# Side-chain replacements in a nanobody against a halobacterial winged helix-turn-helix

The target was a winged helix-turn-helix protein from Halobacteria.

Target sequence: MRVSADWMVLADDRILEFLDENGPRSPTKIKEEGPIPFSRQHINNRCMKLEEYGLTQNIGNGVYTITDDGERYLQGELDARTLAGE

Starting nanobody, numbered sequentially along the chain: EVQLQESGGGLVQAGGSLRLSCAASGRTSTITAVGWFRQAPGKEREFVAEIRFGRGKRYYADSVKGRFTISRDNAKNTVYLQMNSLKPEDTAVYYCAAVTSEIGRYAYWGQGTQVTVSS

The two are predicted to dock like this:
Amino acid sequence: MRVSADWMVLADDRILEFLDENGPRSPTKIKEEGPIPFSRQHINNRCMKLEEYGLTQNIGNGVYTITDDGERYLQGELDARTLAGE
Amino acid sequence: EVQLQESGGGLVQAGGSLRLSCAASGRTSTITAVGWFRQAPGKEREFVAEIRFGRGKRYYADSVKGRFTISRDNAKNTVYLQMNSLKPEDTAVYYCAAVTSEIGRYAYWGQGTQVTVSS
Repeated sequence: MRVSADWMVLADDRILEFLDENGPRSPTKIKEEGPIPFSRQHINNRCMKLEEYGLTQNIGNGVYTITDDGERYLQGELDARTLAGE
Repeated sequence: EVQLQESGGGLVQAGGSLRLSCAASGRTSTITAVGWFRQAPGKEREFVAEIRFGRGKRYYADSVKGRFTISRDNAKNTVYLQMNSLKPEDTAVYYCAAVTSEIGRYAYWGQGTQVTVSS
């Protein structure tokens, strides 16, 4: 079972799930291709926040990928409350 | 520590094929994913393809899906990018990069190999 942190919101789980299933994508593509009921701007802000805590990585040209920590979070193998922003 | 060496780049006519190799050395058992990226003159680096070693999932940018195939030879610590139906817009320097278990994100990069597709 996933253990989220106080800084996380619902959109974060949806973004990580989409990236895990579909691979690296930009916020625009996440909005266009995913069943994610959030604005492109909100998705962009959350991708940046997830990167700050190491759950995503911007790999160039605005494209984000899920990290190993992001995968472990989705699988309930990582408690997000232990992550330190960077 | 991991070192990556790309090879297989060159000049090819549109519609042709090339196979890029990304050979890993050093602490290769720690690698959990390898990705291919490219950078054309005057453009930012962009994602091309990725293979995650655990579940063997492969991912592709929309611009290359159906034309490029990423694969892994576990015995040789090498990841390949088979590029078919090449177009002039595929012209770029191609880089491979690795994720390791200690770092958990892309942290090791090759020096790049030039691919030039003539029309």

Every structure and effect described here was predicted by computer, and none was measured in a laboratory.

## Round 1: T100→S

The replacement T100→S, in the binder's CDR3 loop, was predicted to be tolerated. Threonine only grazed the target's D68, and serine did the same, so the deleted methyl group apparently contributed little. The starting design remained the baseline.

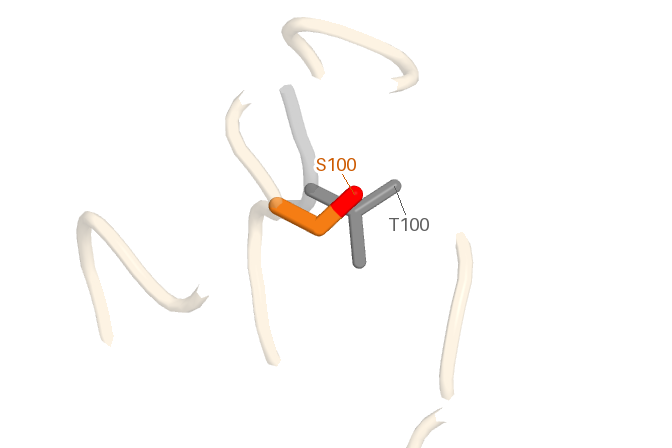
T100→S, with no target residue near enough to draw; close-ups show the old side chain in gray, the new one in orange and target residues in blue. Here and below, any dashes link polar atoms that lie close in one sampled model; a bond that most other predictions lack is treated as absent in the text.

## Round 2: R105→W

With R105→W in CDR3, the nanobody was expected to be a weaker binder. Arginine had rested against Q57 on a target strand, whereas the tryptophan variant could not be placed with confidence. A rigid ring may suit this polar neighbor less well than a flexible chain, but that explanation is tentative. R105 was retained.

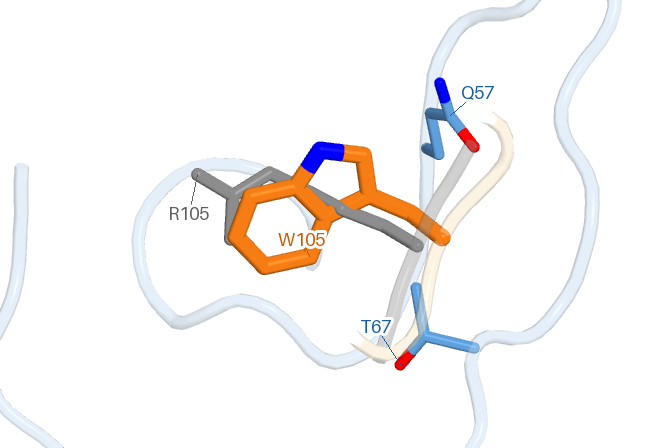
R105→W beside target residues Q57 and T67.

## Round 3: G104→V

G104→V, also in CDR3, was predicted to be severely damaging. The glycine backbone had formed a hydrogen bond with the backbone of the target's D68, and no reliable binding arrangement emerged for valine. Its branched, nonpolar side chain probably fitted poorly where the chains came so close. The baseline was unchanged.

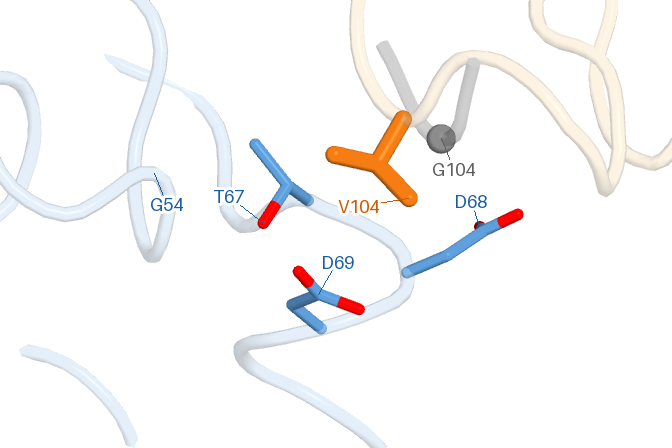
G104→V, with the variant overlaid on the earlier design's pose, near target residues G54, T67, D68 and D69.

## Round 4: G54→R

The variant carrying G54→R in CDR2 was predicted to bind more tightly. The binder's glycine had made no consistent contact with the target, while arginine reached E77 and formed a salt bridge. A long, positively charged side chain plausibly suited this largely acidic part of the target. This variant became the baseline.

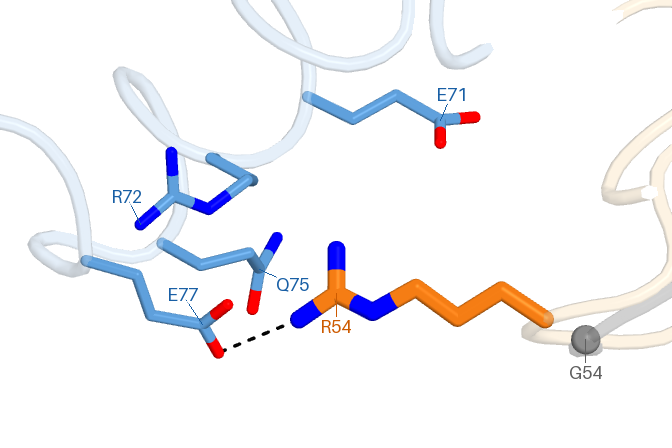
G54→R with target residues E71, R72, Q75 and E77.

## Round 5: Y59→K

Y59→K in CDR2 gave a design expected to be a much weaker binder. Tyrosine had hydrogen-bonded to the backbone of the target's D20 and lain against the N22, G23 and P24 loop. Lysine bonded to the backbones of D20 and E21 and packed along E21, N22 and G23, but it missed P24. The binder's framework residue F47 also lost its contact with the target's I59.

The added hydrogen bonding evidently did not make up for the loss of a flat ring against glycine and proline. Y59 was kept.

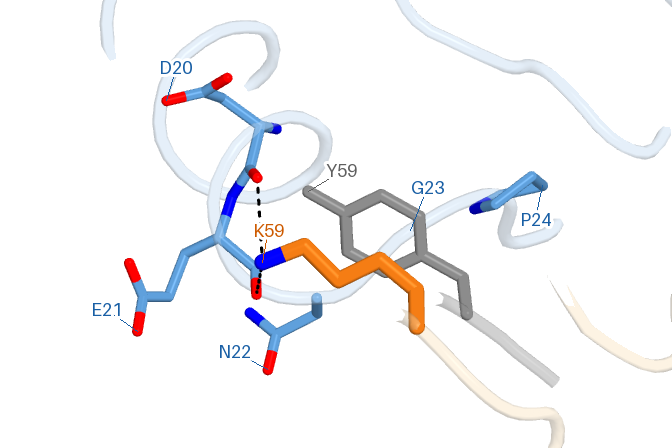
Y59→K along target residues D20, E21, N22, G23 and P24.

## Round 6: V99→M

In CDR3, V99→M was predicted to be highly advantageous. Valine had only brushed the target's D68, whereas the longer methionine packed against T67, probably filling space that valine could not reach.

The binder's CDR2 contacts also rearranged. E50 gained a hydrogen bond to the target's T65, and R52 packed against I66 while giving up its salt bridge to D68 and its packing on E71. R54 switched its salt bridge from E77 to D68. The benefit may have come from these adjustments as well as from the methionine's own contact. M99 joined R54 in the baseline.

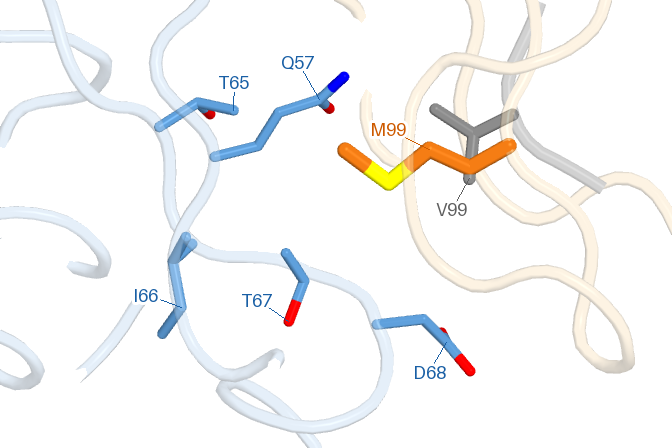
V99→M with target residues Q57, T65, I66, T67 and D68.

## Round 7: G104→R

The CDR3 replacement G104→R was predicted to make the nanobody bind far more weakly. Arginine packed against the target's D69 and formed a salt bridge with it, but the backbone hydrogen bond from glycine to D68 disappeared. The binder's T32 and R54 also lost their polar contacts with D68, and R54 paired with E77 again. As with valine, bulk here seemed to disturb the close fit, even with a complementary charge. The replacement was discarded.

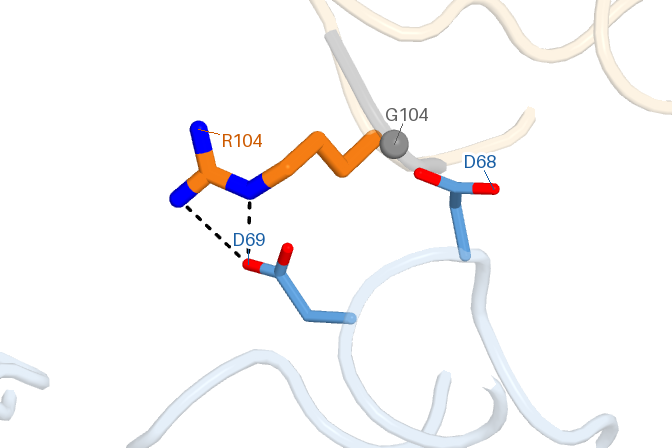
G104→R next to target residues D68 and D69.

## Round 8: T32→Y

A large loss of affinity was predicted for T32→Y in CDR1. Threonine had packed against the target's D68 and hydrogen-bonded to it. Tyrosine still packed there, but bonded to the D68 backbone instead. The binder's R54 exchanged its packing on the target's E71 and R72 for salt bridges with E71 and E77, and its R55 lost a salt bridge to E71. The ring was probably too large for a site suited to a short hydroxyl side chain, and T32 stayed.

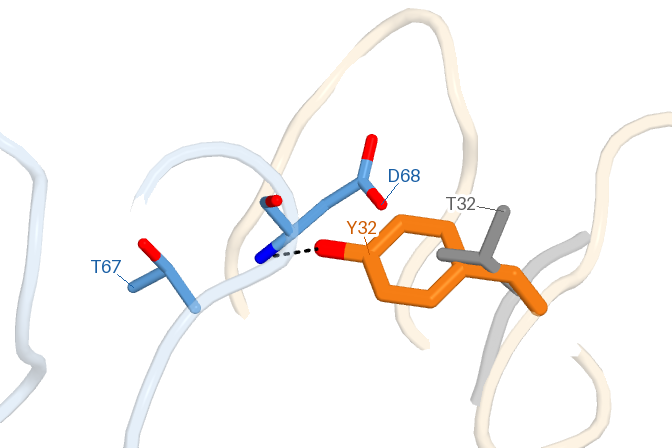
T32→Y beside target residues T67 and D68.

## Round 9: R54→S

Shortening the CDR2 arginine by R54→S was predicted to be very damaging. Arginine had formed a salt bridge with the target's D68 and packed against E71 and R72, despite sharing a positive charge with R72. Serine made no lasting contact. The binder's R52 took over a salt bridge to D68, but its M99 came away from T67 and its K57 lost a salt bridge to D20. Together with round 4, this suggested that the position needed reach and probably positive charge. R54 remained in the baseline.

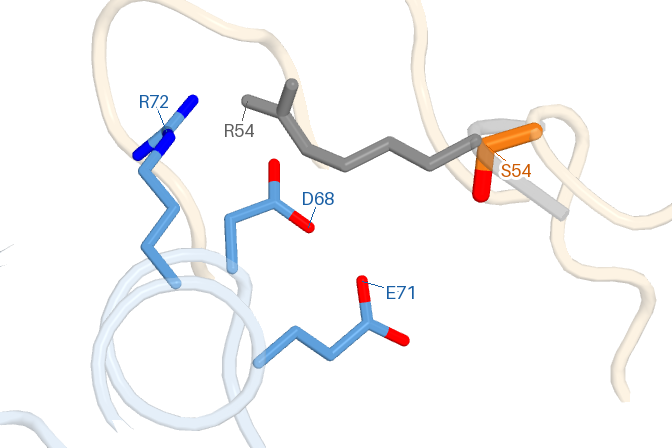
R54→S with target residues D68, E71 and R72.

## Round 10: S101→Y

The S101→Y variant, altered in CDR3, was expected to be a weaker binder. Serine and tyrosine each made only marginal contact with the target's D68, so the contacts did not explain the decline. The replacement was not carried forward.

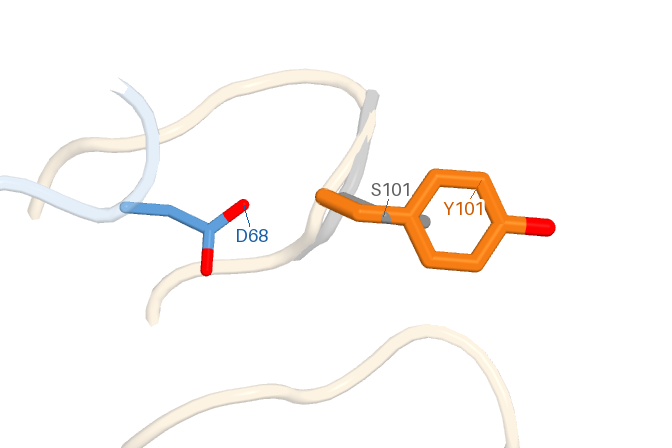
S101→Y near target residue D68.

## Round 11: R55→S

R55→S in CDR2 was predicted to be tolerated. Arginine had formed salt bridges with the target's D20 and E71, and serine kept no stable contact. Packing against E71 passed from the binder's R54 to its R52. The lost charge pairs apparently added little, perhaps because water competed for them, in contrast to the neighboring arginine tested in round 9. With no gain, the baseline kept R55.

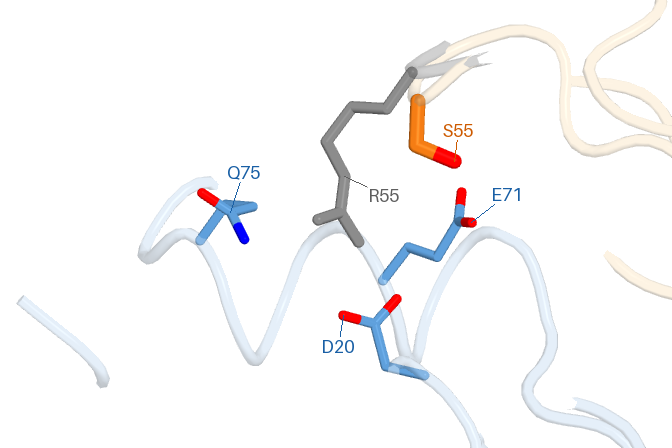
R55→S with target residues D20, E71 and Q75.

## Round 12: M99→A

With M99→A in CDR3, the design was predicted to bind more weakly. Methionine had packed against the target's T67, which alanine did not reach. The binder's R52 gained packing on T67 and E71, but its T32 and G104 lost their hydrogen bonds to D68. The preference for methionine over both valine and alanine suggested that a long side chain helped seat the surrounding loops. M99 was retained.

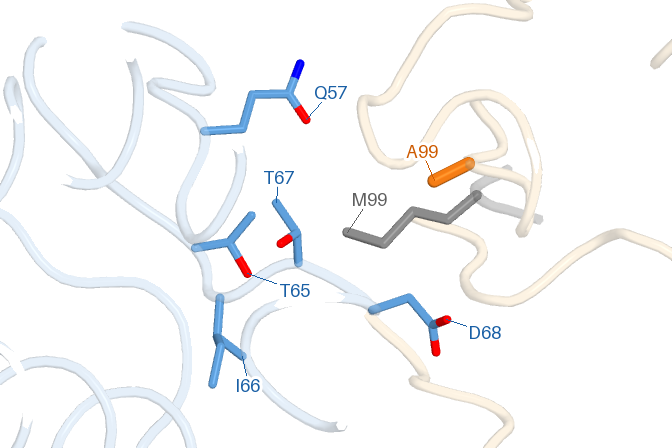
M99→A with target residues Q57, T65, I66, T67 and D68.

## Round 13: G104→S

G104→S in CDR3 was predicted to be advantageous. Serine preserved the backbone hydrogen bond that glycine had made with the target's D68, added packing against D68 and D69, and hydrogen-bonded to D69. Unlike valine or arginine, it appeared small enough to leave the close approach intact while offering a hydroxyl to the acidic end of the target helix. The new baseline carried R54, M99 and S104.

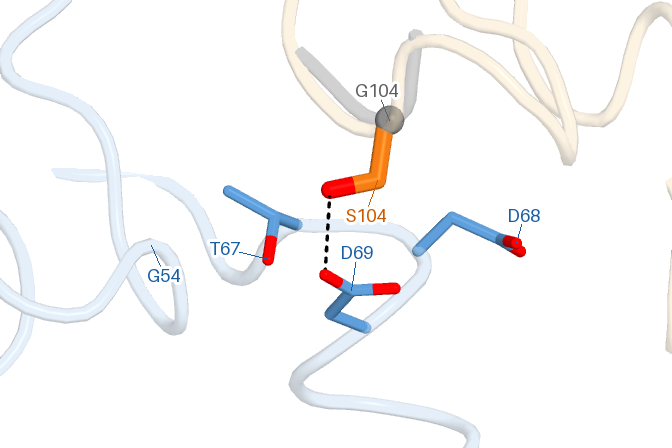
G104→S among target residues G54, T67, D68 and D69.

## Round 14: Y106→A

Removing the CDR3 ring by Y106→A was expected to give a far weaker binder. Tyrosine had packed against the target's Q57 and T65 and made a backbone hydrogen bond to Q57, whereas alanine scarcely reached Q57. The nanobody shifted on the target, losing contacts between its T32 and the target's D68, its E44 and N61, and its F47 and I59. New contacts from the binder's E50 and R52 did not compensate. The tyrosine seemed to anchor the nanobody on the target's strands, and it was kept.

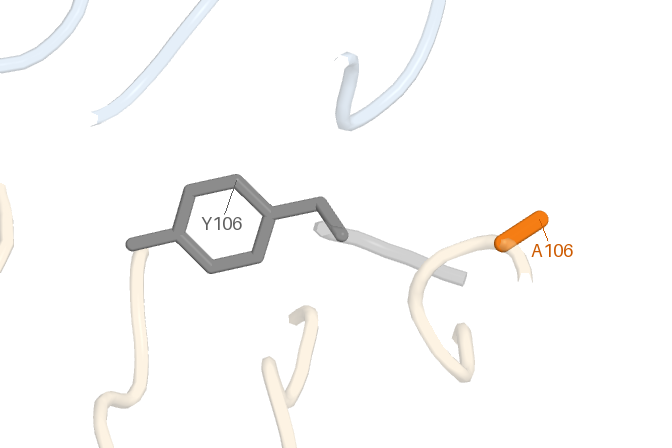
Y106→A, with the old binder overlaid on the new pose and no target residue near enough to draw.

## Round 15: Y106→L

At the same position, Y106→L was predicted to be severely damaging. Leucine kept none of the tyrosine's contacts with the target's Q57 and T65. The binder's T32 again lost its hydrogen bond to D68 and its E44 left N61, while its R52 traded a hydrogen bond to the T67 backbone for packing on T67 and a salt bridge to D68. Hydrophobic bulk alone was apparently insufficient, although the roles of the flat ring and its hydroxyl were not separated. The baseline stood.

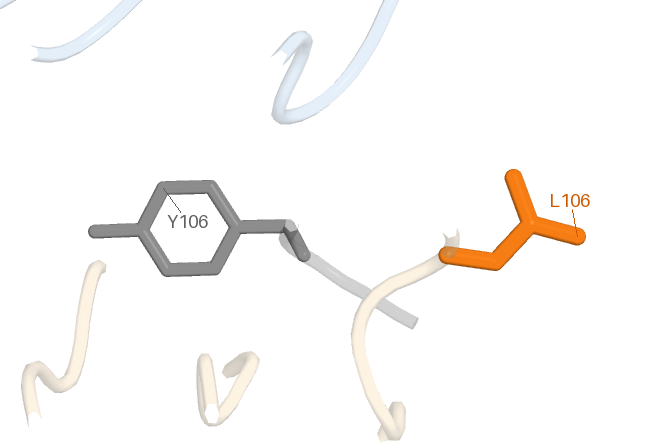
Y106→L, with the old binder overlaid on the new pose and no target residue within drawing range.

## Round 16: S101→T

Predicted binding was essentially unchanged by S101→T in CDR3. Both side chains only skimmed the target's D68, and the binder's M99 lost its packing on that residue at no evident cost. Taken with round 10, this suggested that the position accepted small side chains more readily than a large ring. S101 was left in place.

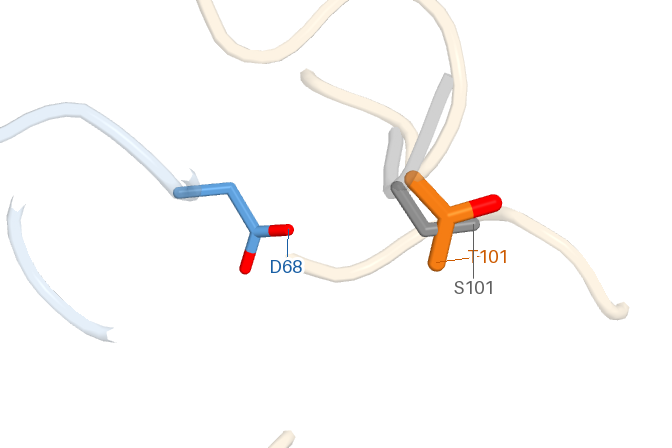
S101→T near target residue D68.

## Round 17: K57→Y

The CDR2 replacement K57→Y was predicted to be neutral. In this baseline, lysine made only glancing contact with the target's D20 and E21, and tyrosine did so with D20 alone. The position seemed too peripheral for either a charge or a ring to matter, and K57 was retained.

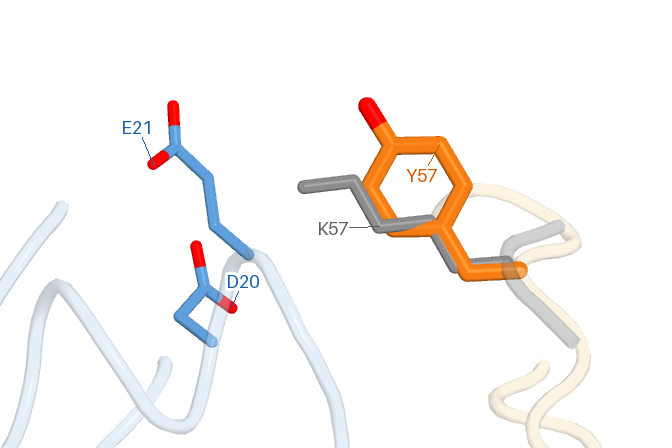
K57→Y near target residues D20 and E21.

## Round 18: R52→F

R52→F in CDR2 was predicted to be tolerated. Arginine had hydrogen-bonded to the backbones of the target's I66 and T67, packed against I66 and formed a salt bridge with E71. Phenylalanine kept only the I66 packing. Elsewhere, the binder's E50, R55 and Y106 gained packing against the target's P24, E71 and I59, respectively, which may have offset the lost polar contacts. The baseline kept R52.

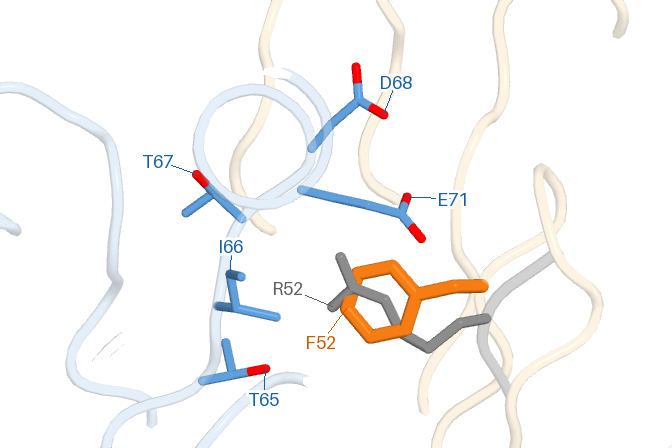
R52→F with target residues T65, I66, T67, D68 and E71.

## The final design

The best design combined G54→R, V99→M and G104→S. It was predicted to bind much more tightly than the starting nanobody, and its interface was modelled with confidence.

Final sequence: EVQLQESGGGLVQAGGSLRLSCAASGRTSTITAVGWFRQAPGKEREFVAEIRFRRGKRYYADSVKGRFTISRDNAKNTVYLQMNSLKPEDTAVYYCAAMTSEISRYAYWGQGTQVTVSS

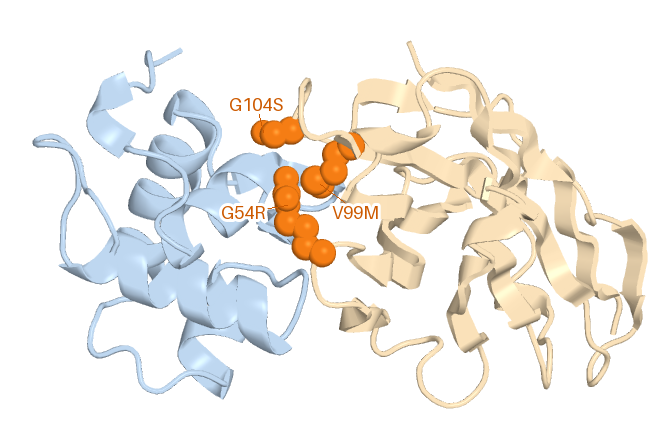
The final complex, with the target in pale blue, the binder in pale orange and the side chains that differ from the start as orange spheres.

## What the target wants from a binder

The predictions favored a close fit around the target's T67, D68 and D69. On the binder, this meant a short hydroxyl side chain at 32, a long, positively charged one at 54, a long, flexible, hydrophobic one at 99, and serine at 104 with its backbone hydrogen bond intact. They also favored tyrosine at 59, against the target's D20 to P24 segment, and at 106, against Q57 and T65. Arginine was preferred to tryptophan at 105. The framework residues F37 and F47 packed against the target's I59 but were not tested.

The predictions argued against bulky side chains at binder positions 32, 101 and 104, short ones at 54 and 99, and nonaromatic substitutes at 59 and 106. Positions 52, 55, 57 and 100 each accepted the replacement tried. Salt bridges alone were a poor guide on this acidic surface: some could be removed with little predicted effect, and new ones did not rescue a side chain that disturbed the fit around the target's D68.